Side-chain edits in a nanobody modelled against a bacterial DUF4145 domain-containing protein

Target sequence: MLDGITMERRAQIDVVSDFLSQAERLLSTKNVHPAAPTVIIGASLEEFLRNWIEEVGLSLGNKKLSLDAYATILREAELIAKQDIKDITSWSGLRNHAAHGEWGEVQDKQRINLMLEGVNLFMRKYGGRNS

Starting nanobody sequence: EVQLLESGGGLVQPGGSLRLSCAASGRPVDELRMAWFRQAPGKERELVSEILRSGSTKYADSVKGRFTISRDNSKNTLYLQMNSLKPEDTAVYYCNAVDINDRGVGTYWGQGTLVTVSS

A model of the two together, with the target as the first chain:
Amino acid sequence: MLDGITMERRAQIDVVSDFLSQAERLLSTKNVHPAAPTVIIGASLEEFLRNWIEEVGLSLGNKKLSLDAYATILREAELIAKQDIKDITSWSGLRNHAAHGEWGEVQDKQRINLMLEGVNLFMRKYGGRNS
Amino acid sequence: EVQLLESGGGLVQPGGSLRLSCAASGRPVDELRMAWFRQAPGKERELVSEILRSGSTKYADSVKGRFTISRDNSKNTLYLQMNSLKPEDTAVYYCNAVDINDRGVGTYWGQGTLVTVSS
């Protein structure tokens, strides 16, 4: 409780982690196009960033609700590094391809597995502390 | 772990001034993103001012030009100088810190200090 993360955010991180586990399973499934796990990974990252912004009291403003907008808010508050912006922008591009039916851009399962690993590492870095 | 203790609240007349303090322990204040929030009765908690790890500051429009956030690294303390106070500034003021290090992210809140602006 006193480790610096709210009970509400911890519960939401658990839900997002479960979704990422589902995405990992889908990537290992023979007859599933990688676009499906890509969308799940992107949505999971969106939920993670939105909850973080709300927990720290930053305003979402009138900006559209997107990975890039959330990353910009967090970067302007200096809560994430410049390299994190580059990573999120890359992952946002993959999610957008998958969501917009541009599945040729997300056919490479190795590339989507790297996205999943990167998002997992990002969430471990920013998700909360193990004391 | 970061602990935060606010002080300096009280009753003041419109046009008056107060300085809030937030004594931090556990981490240097210049390694934290720190902020003041306030919550008036019946309203949601709102960001008043923040100071980033770089030292850059930001203010809510309602307090710009009247409030000044600062930190004193030698006393490990965050301050909010509140000038030209108005009745609408009446609220419980909370100190907030976000600590990002190689072990992850911690978010910490003080218990609050009451500011009442009334004639």

The site combined helical target residues, including Trp52, Val56, Ala77 and Tyr126, with loops bearing Gly57, Glu78, Leu79 and Arg129. The nanobody's CDR2 lay against target Ala77 and Glu78, while CDR3 covered the hydrophobic side chains and reached Arg129. Numbering is sequential along each chain, and all edits refer to the nanobody. Every structure and change in binding described here was computed, and none was checked by experiment.

The first design, G104Y, replaced a CDR3 glycine that grazed target Lys125 and Arg129. It gave a predicted loss against the starting nanobody, which remained the current lead. No reliable complex was obtained, perhaps because the loop needed glycine's flexibility or lacked room for a ring.

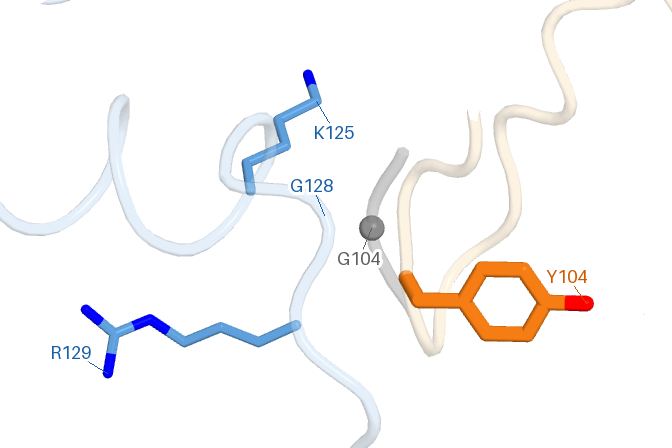
G104Y near target Lys125, Gly128 and Arg129, with the old side chain in gray, the new one in orange and target residues in blue. These views use one predicted model apiece and draw its polar contacts as dashes; the text counts only contacts that most of the models share.

N101D altered a CDR3 asparagine in marginal contact with target Arg129. Predicted affinity rose, and this design became the current lead. Asp101 formed a salt bridge with Arg129, which also gained a hydrogen bond from the nanobody's Gly104 backbone. Aspartate is nearly the shape of asparagine, so the added negative charge probably explained the gain.

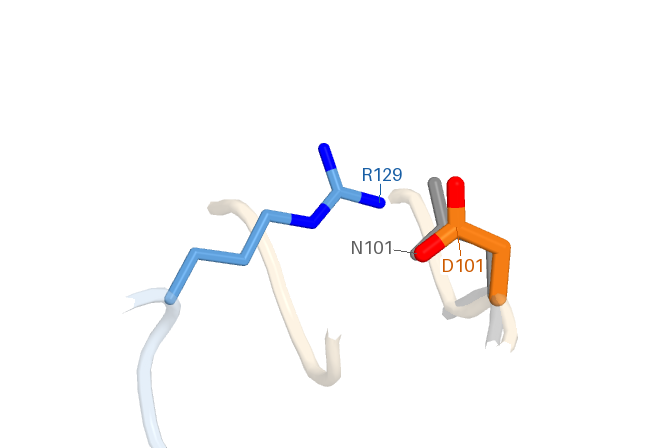
N101D beside target Arg129.

L52P, R103Q and G106T were made together. Leu52 in CDR2 had rested against target Ala77 and Glu78, while Arg103 lay against the like-charged target Arg129 and Gly106 brushed it. The design was much less likely to bind, by the model, and was discarded. Its placement was uncertain. Proline or the loss of glycine may have distorted a loop, outweighing any relief of charge repulsion.

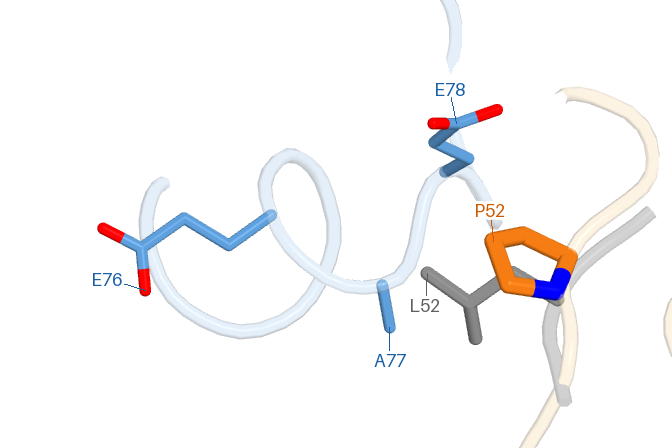
L52P with target Glu76, Ala77 and Glu78.

L52W, I100W and R103W put tryptophans where the nanobody met target Ala77 and Glu78, Leu79 and Tyr126, and Arg129, respectively. A large predicted loss followed, leaving the current lead unchanged. The model could not settle on a binding mode, and the rings may have been too bulky for surfaces already in contact.

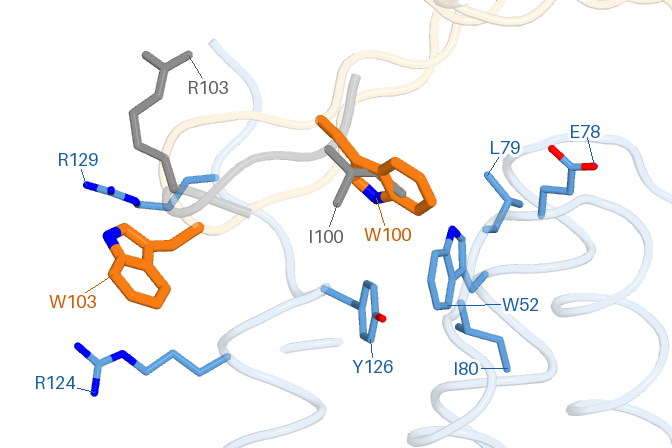
I100W and R103W among target residues including Trp52, Leu79, Tyr126 and Arg129.

The next design combined R33W, D99Q and G106V. Arg33 in CDR1 had hydrogen-bonded to the target Val56 backbone, Asp99 had held target Arg129 through a salt bridge and a backbone hydrogen bond, and Gly106 had skimmed that arginine. The set was predicted to be strongly deleterious and was dropped. No dependable structure emerged, although neutral glutamine could not have kept the salt bridge, a plausible part of the cost.

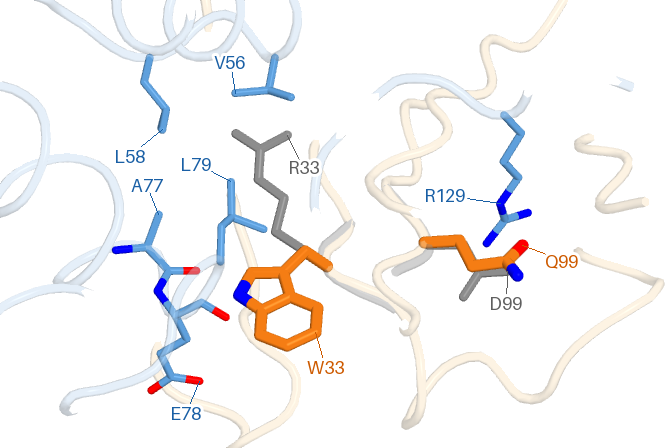
R33W and D99Q overlaid on the earlier design's pose, near target Val56, Leu79 and Arg129.

E50M, L52T and D102G came next. Glu50 had only glanced off target Leu58, Leu52 lay against target Ala77 and Glu78, and Asp102 had no lasting partner. Together they were predicted to boost binding, and all three passed into the current lead. Met50 nestled against Leu58 and Ala77, while Thr52 kept leucine's contacts and added a hydrogen bond to Glu78. Gly102 remained free. Nanobody Lys58 traded a hydrogen bond to the target Glu76 backbone for a salt bridge with that residue, and nanobody Trp109 left target Leu2. A greasy chain beside leucine and a hydroxyl beside glutamate were both sensible matches, but neither was tested alone.

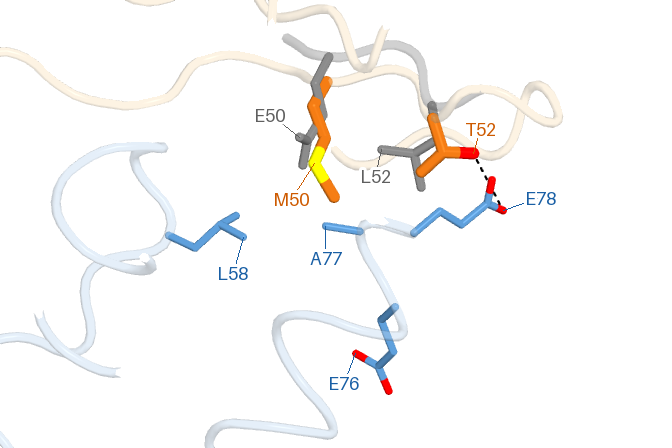
L52T and E50M with target Leu58, Glu76, Ala77 and Glu78.

S56K, I100V and V105T were then introduced. Ser56 had sat at the edge of target Glu78, and Ile100 against target Leu79 and Tyr126. Val105 had touched target Trp52 and Tyr126, pairing its backbone with those of Gly127 and Arg129. The result was a predicted gain, and the design became the current lead. Lys56 stayed peripheral, and Val100 preserved isoleucine's contacts. Thr105 retained Trp52 and the Gly127 pairing, and hydrogen-bonded to the Tyr126 backbone. Nanobody Gly104 now paired with the target Lys125 backbone, Thr107 engaged target Glu55, and Arg103 no longer crowded Arg129. The benefit may have come from this resettling of CDR3, though no single edit could be credited.

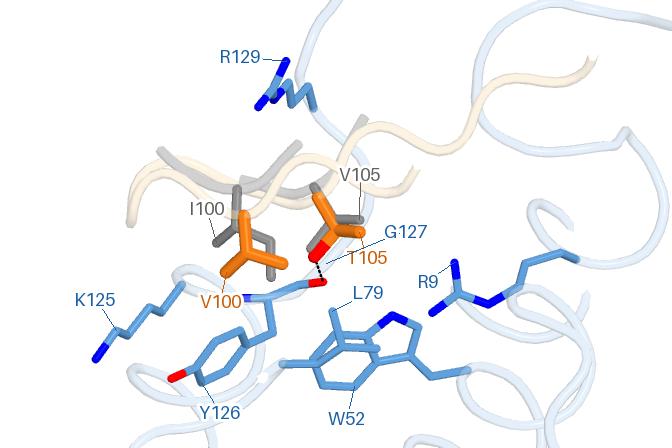
V105T and I100V among target residues including Trp52, Leu79, Tyr126 and Gly127.

T52Y, K56Y and T105Y replaced the threonine bonded to target Glu78, the lysine on that residue's fringe, and the threonine lying against target Trp52 and bonded to Tyr126 and Gly127. Predicted affinity fell sharply, and the edits were not kept. No trustworthy pose was found. Tyrosine retains a hydroxyl but holds it much farther out, probably beyond the positions the threonines had used.

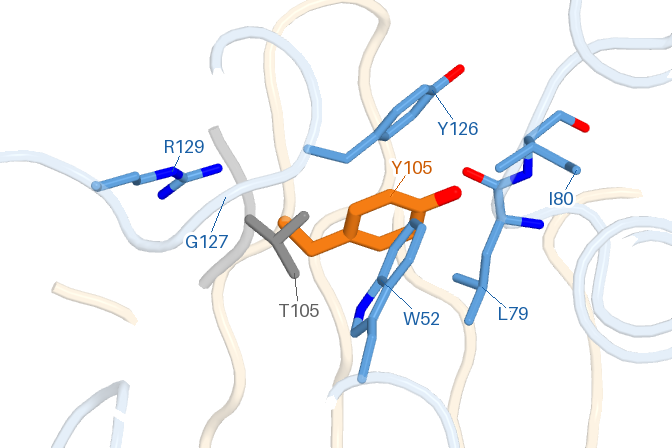
T105Y superimposed on the earlier design's pose, near target Trp52, Tyr126 and Gly127.

G104K changed only the glycine whose backbone paired with target Lys125. It was predicted to diminish binding greatly and was rejected. Lys104 lay against target Arg129 without the Lys125 pairing. Although nanobody Thr105 gained contact with target Tyr126, Arg129 lost its salt bridge to Asp101 and its bond to the Asp99 backbone, and Thr107 lost its bond to target Glu55. The side chain probably displaced the loop, with positive charge an added burden beside these basic target residues.

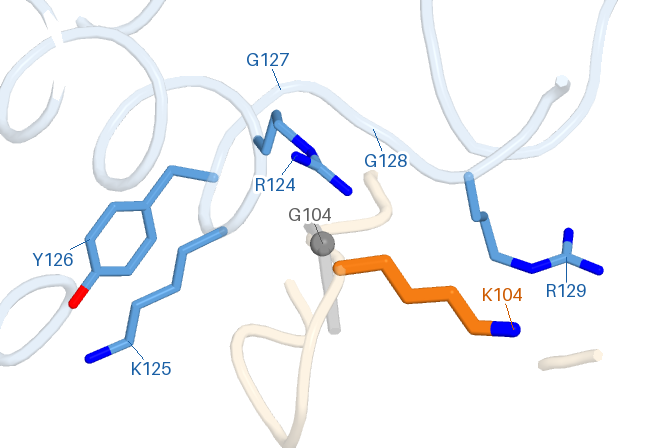
G104K beside the target stretch from Arg124 to Arg129.

T52S, K56R and T107A affected the threonine bonded to target Glu78, the lysine just within its reach, and the threonine touching and bonded to target Glu55. The model rated this design far less likely to bind, so the current lead stood. With no credible complex, the cause was unclear. The first two edits were conservative, whereas alanine removed the hydroxyl suited to Glu55.

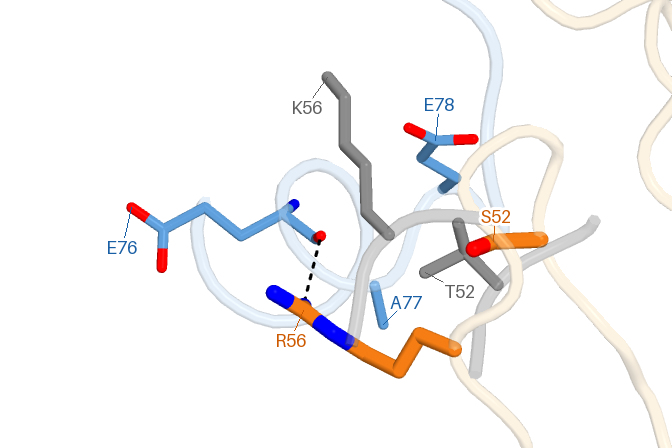
T52S and K56R near target Glu76, Ala77 and Glu78.

T105L, G106Q and T107Y rewrote consecutive CDR3 residues that had met target Trp52, Tyr126 and Gly127, grazed Arg129, and bonded to Glu55, respectively. They produced a large predicted loss and were set aside. Leu105 contacted Trp52 and Tyr126, but its backbone pairing moved to target Lys125, and Gln106 found no steady partner. Tyr107 hydrogen-bonded to Trp52 and Glu55 and leaned on target Val56. Meanwhile, nanobody Val98 left Val56 and Asp99 lost its bonds to Arg129. The larger residues apparently made their contacts at the expense of the loop's existing fit.

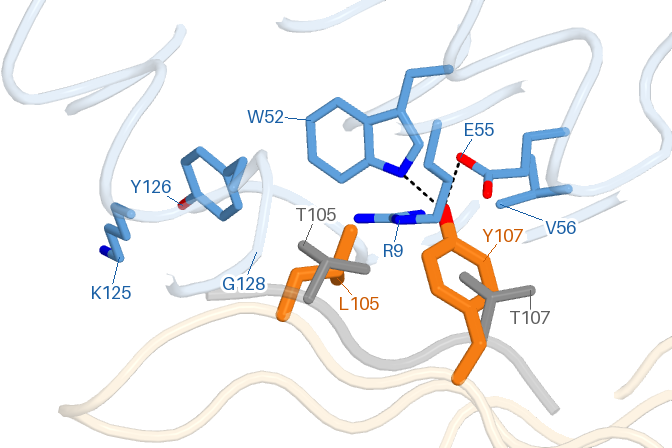
T105L and T107Y with target residues including Trp52, Glu55, Val56, Lys125 and Tyr126.

G104S put a small, neutral side chain on the glycine paired with the target Lys125 backbone. It was predicted to be deleterious, and glycine was retained. Ser104 made no persistent contact. Nanobody Thr105 gained contact with target Tyr126, but both Asp99 and Asp101 lost their salt bridges to target Arg129. Since serine, lysine and tyrosine all incurred predicted losses, the position probably required a backbone shape or close approach available only to glycine.

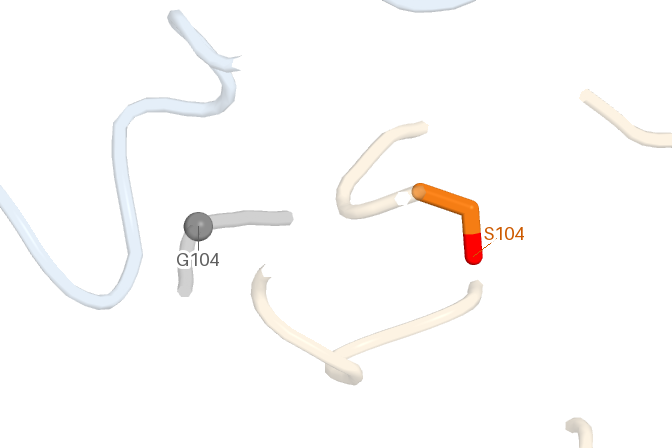
G104S with the earlier nanobody overlaid on the new pose and no target residue near enough to be drawn.

V98M, R103Y and G104W were combined. Val98 had sat against target Val56 and Leu79, Arg103 had loosely approached target Arg124, Lys125 and Arg129, and Gly104 had paired with Lys125. Predicted affinity dropped steeply, and the design was abandoned. It could not be placed reliably. Losing Gly104 may have sufficed, so little could be inferred about the other edits.

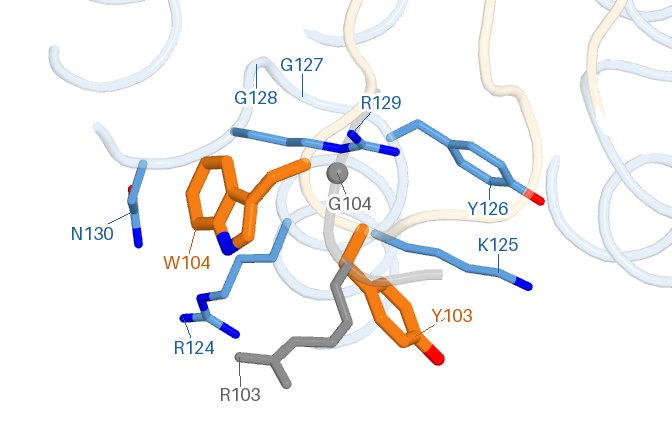
G104W and R103Y laid onto the earlier design's pose, beside target Arg124 through Asn130.

R33S, R103S and Y108W changed an arginine that bonded to the target Val56 backbone and touched Leu79, an arginine at the margin of the site, and a tyrosine hydrogen-bonded to target Arg129. The combination was predicted to diminish binding substantially and was not adopted. Its pose was unresolved, but serine lacks arginine's reach and tryptophan lacks tyrosine's hydroxyl, so both hydrogen bonds were probably at risk.

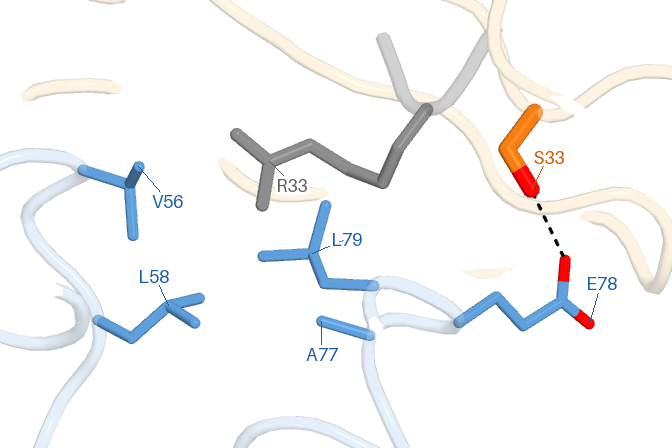
R33S near target Val56, Leu58, Ala77, Glu78 and Leu79.

R53Y replaced a CDR2 arginine hydrogen-bonded to the target Glu78 backbone. This design was less likely to bind, by the model, and arginine stayed. Tyr53 lay against Glu78 and bonded to it through its own backbone, while nanobody Thr107 lost its hydrogen bond to target Glu55. A long, positive side chain may have suited this acidic spot better, although the distant change was not readily explained.

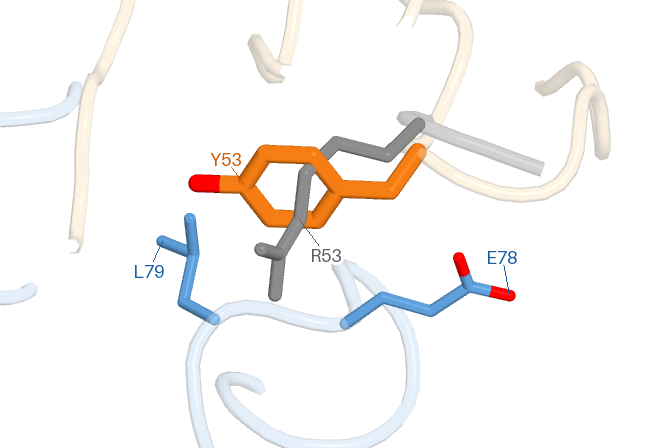
R53Y with target Glu78 and Leu79.

V98F, G102W and T105W placed aromatic rings at residues that had touched target Val56 and Leu79, brushed Lys125, and met Trp52, Tyr126 and Gly127, respectively. The predicted loss was large, and the current lead was kept. No convincing complex formed, consistent with a hydrophobic patch that had room only for compact side chains.

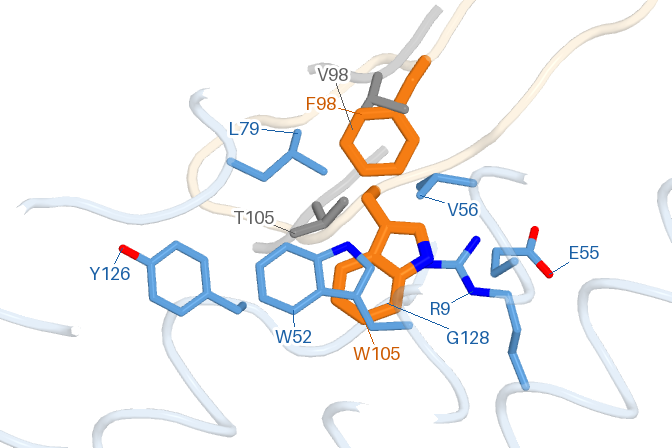
T105W and V98F among target residues including Trp52, Val56, Leu79 and Tyr126.

R53H, G102E and T107W altered the arginine bonded to the target Glu78 backbone, the glycine skirting target Lys125, and the threonine bonded to target Glu55. They were predicted to be highly deleterious and were discarded. His53 bonded to Glu78 through its own backbone, Glu102 had no stable partner, and Trp107 lay against target Ile5 and Val56 instead of Glu55. New contacts arose elsewhere, but nanobody Arg33 and Val98 let go of Val56, and framework Phe37 left target Gly57. The tryptophan may have wedged the nanobody into a different position, though its effect was not isolated.

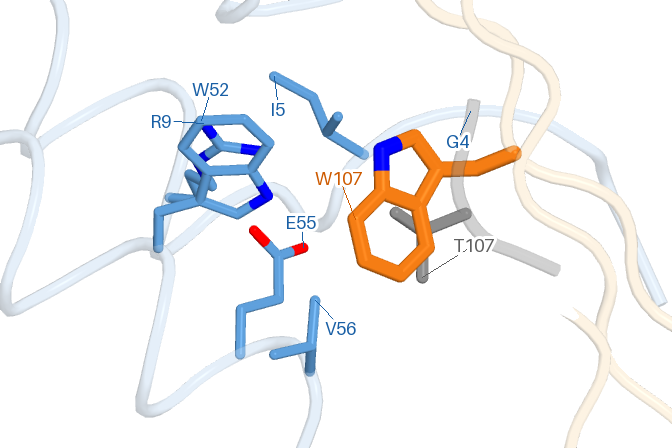
T107W near target residues including Ile5, Trp52, Glu55 and Val56.

The best design overall carried E50M, L52T, S56K, I100V, N101D, D102G and V105T. It showed a large predicted gain over the starting nanobody, with moderate confidence in the modelled interface.

Final nanobody sequence: EVQLLESGGGLVQPGGSLRLSCAASGRPVDELRMAWFRQAPGKERELVSMITRSGKTKYADSVKGRFTISRDNSKNTLYLQMNSLKPEDTAVYYCNAVDVDGRGTGTYWGQGTLVTVSS

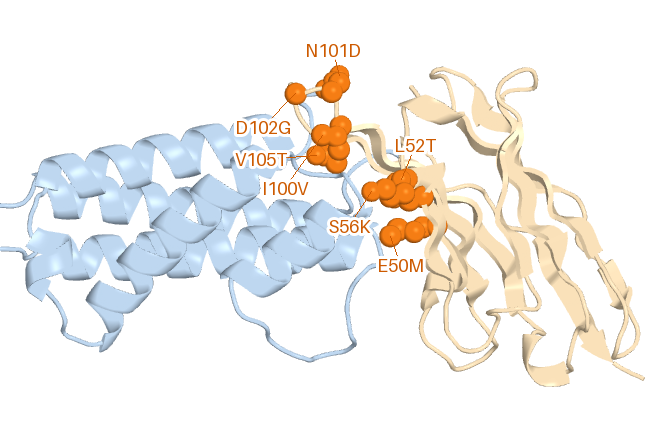
The whole final complex, with the target in pale blue, the nanobody in pale orange and side chains that differ from the start as orange spheres.

Against this target, the predictions favored a close fit from modest side chains. Target Arg129 was best met by the acidic nanobody residues Asp99 and Asp101, supported by the Tyr108 hydroxyl; N101D was the only edit shown to give a predicted gain on its own. The target's Trp52, Val56, Leu79 and Tyr126 suited compact Val98, Val100 and Thr105, while Gly104 and Thr105 bonded to the target backbone from Lys125 to Gly127. Target Glu78 and Glu55 suited small hydroxyl residues, namely Thr52, Ser54 and Thr107. Flexible, hydrophobic Met50 covered target Leu58 and Ala77, Phe37 covered Gly57, and Arg33 and Arg53 reached the target backbone at Val56 and Glu78.

The predictions disfavored any tested side chain at nanobody position 104, and changes that pulled the aspartates away from target Arg129. Every design that introduced an aromatic ring also gave a predicted loss, though most carried several edits, so the evidence against individual substitutions was limited. Where larger residues did make new contacts, these generally came at the cost of existing hydrogen bonds or salt bridges.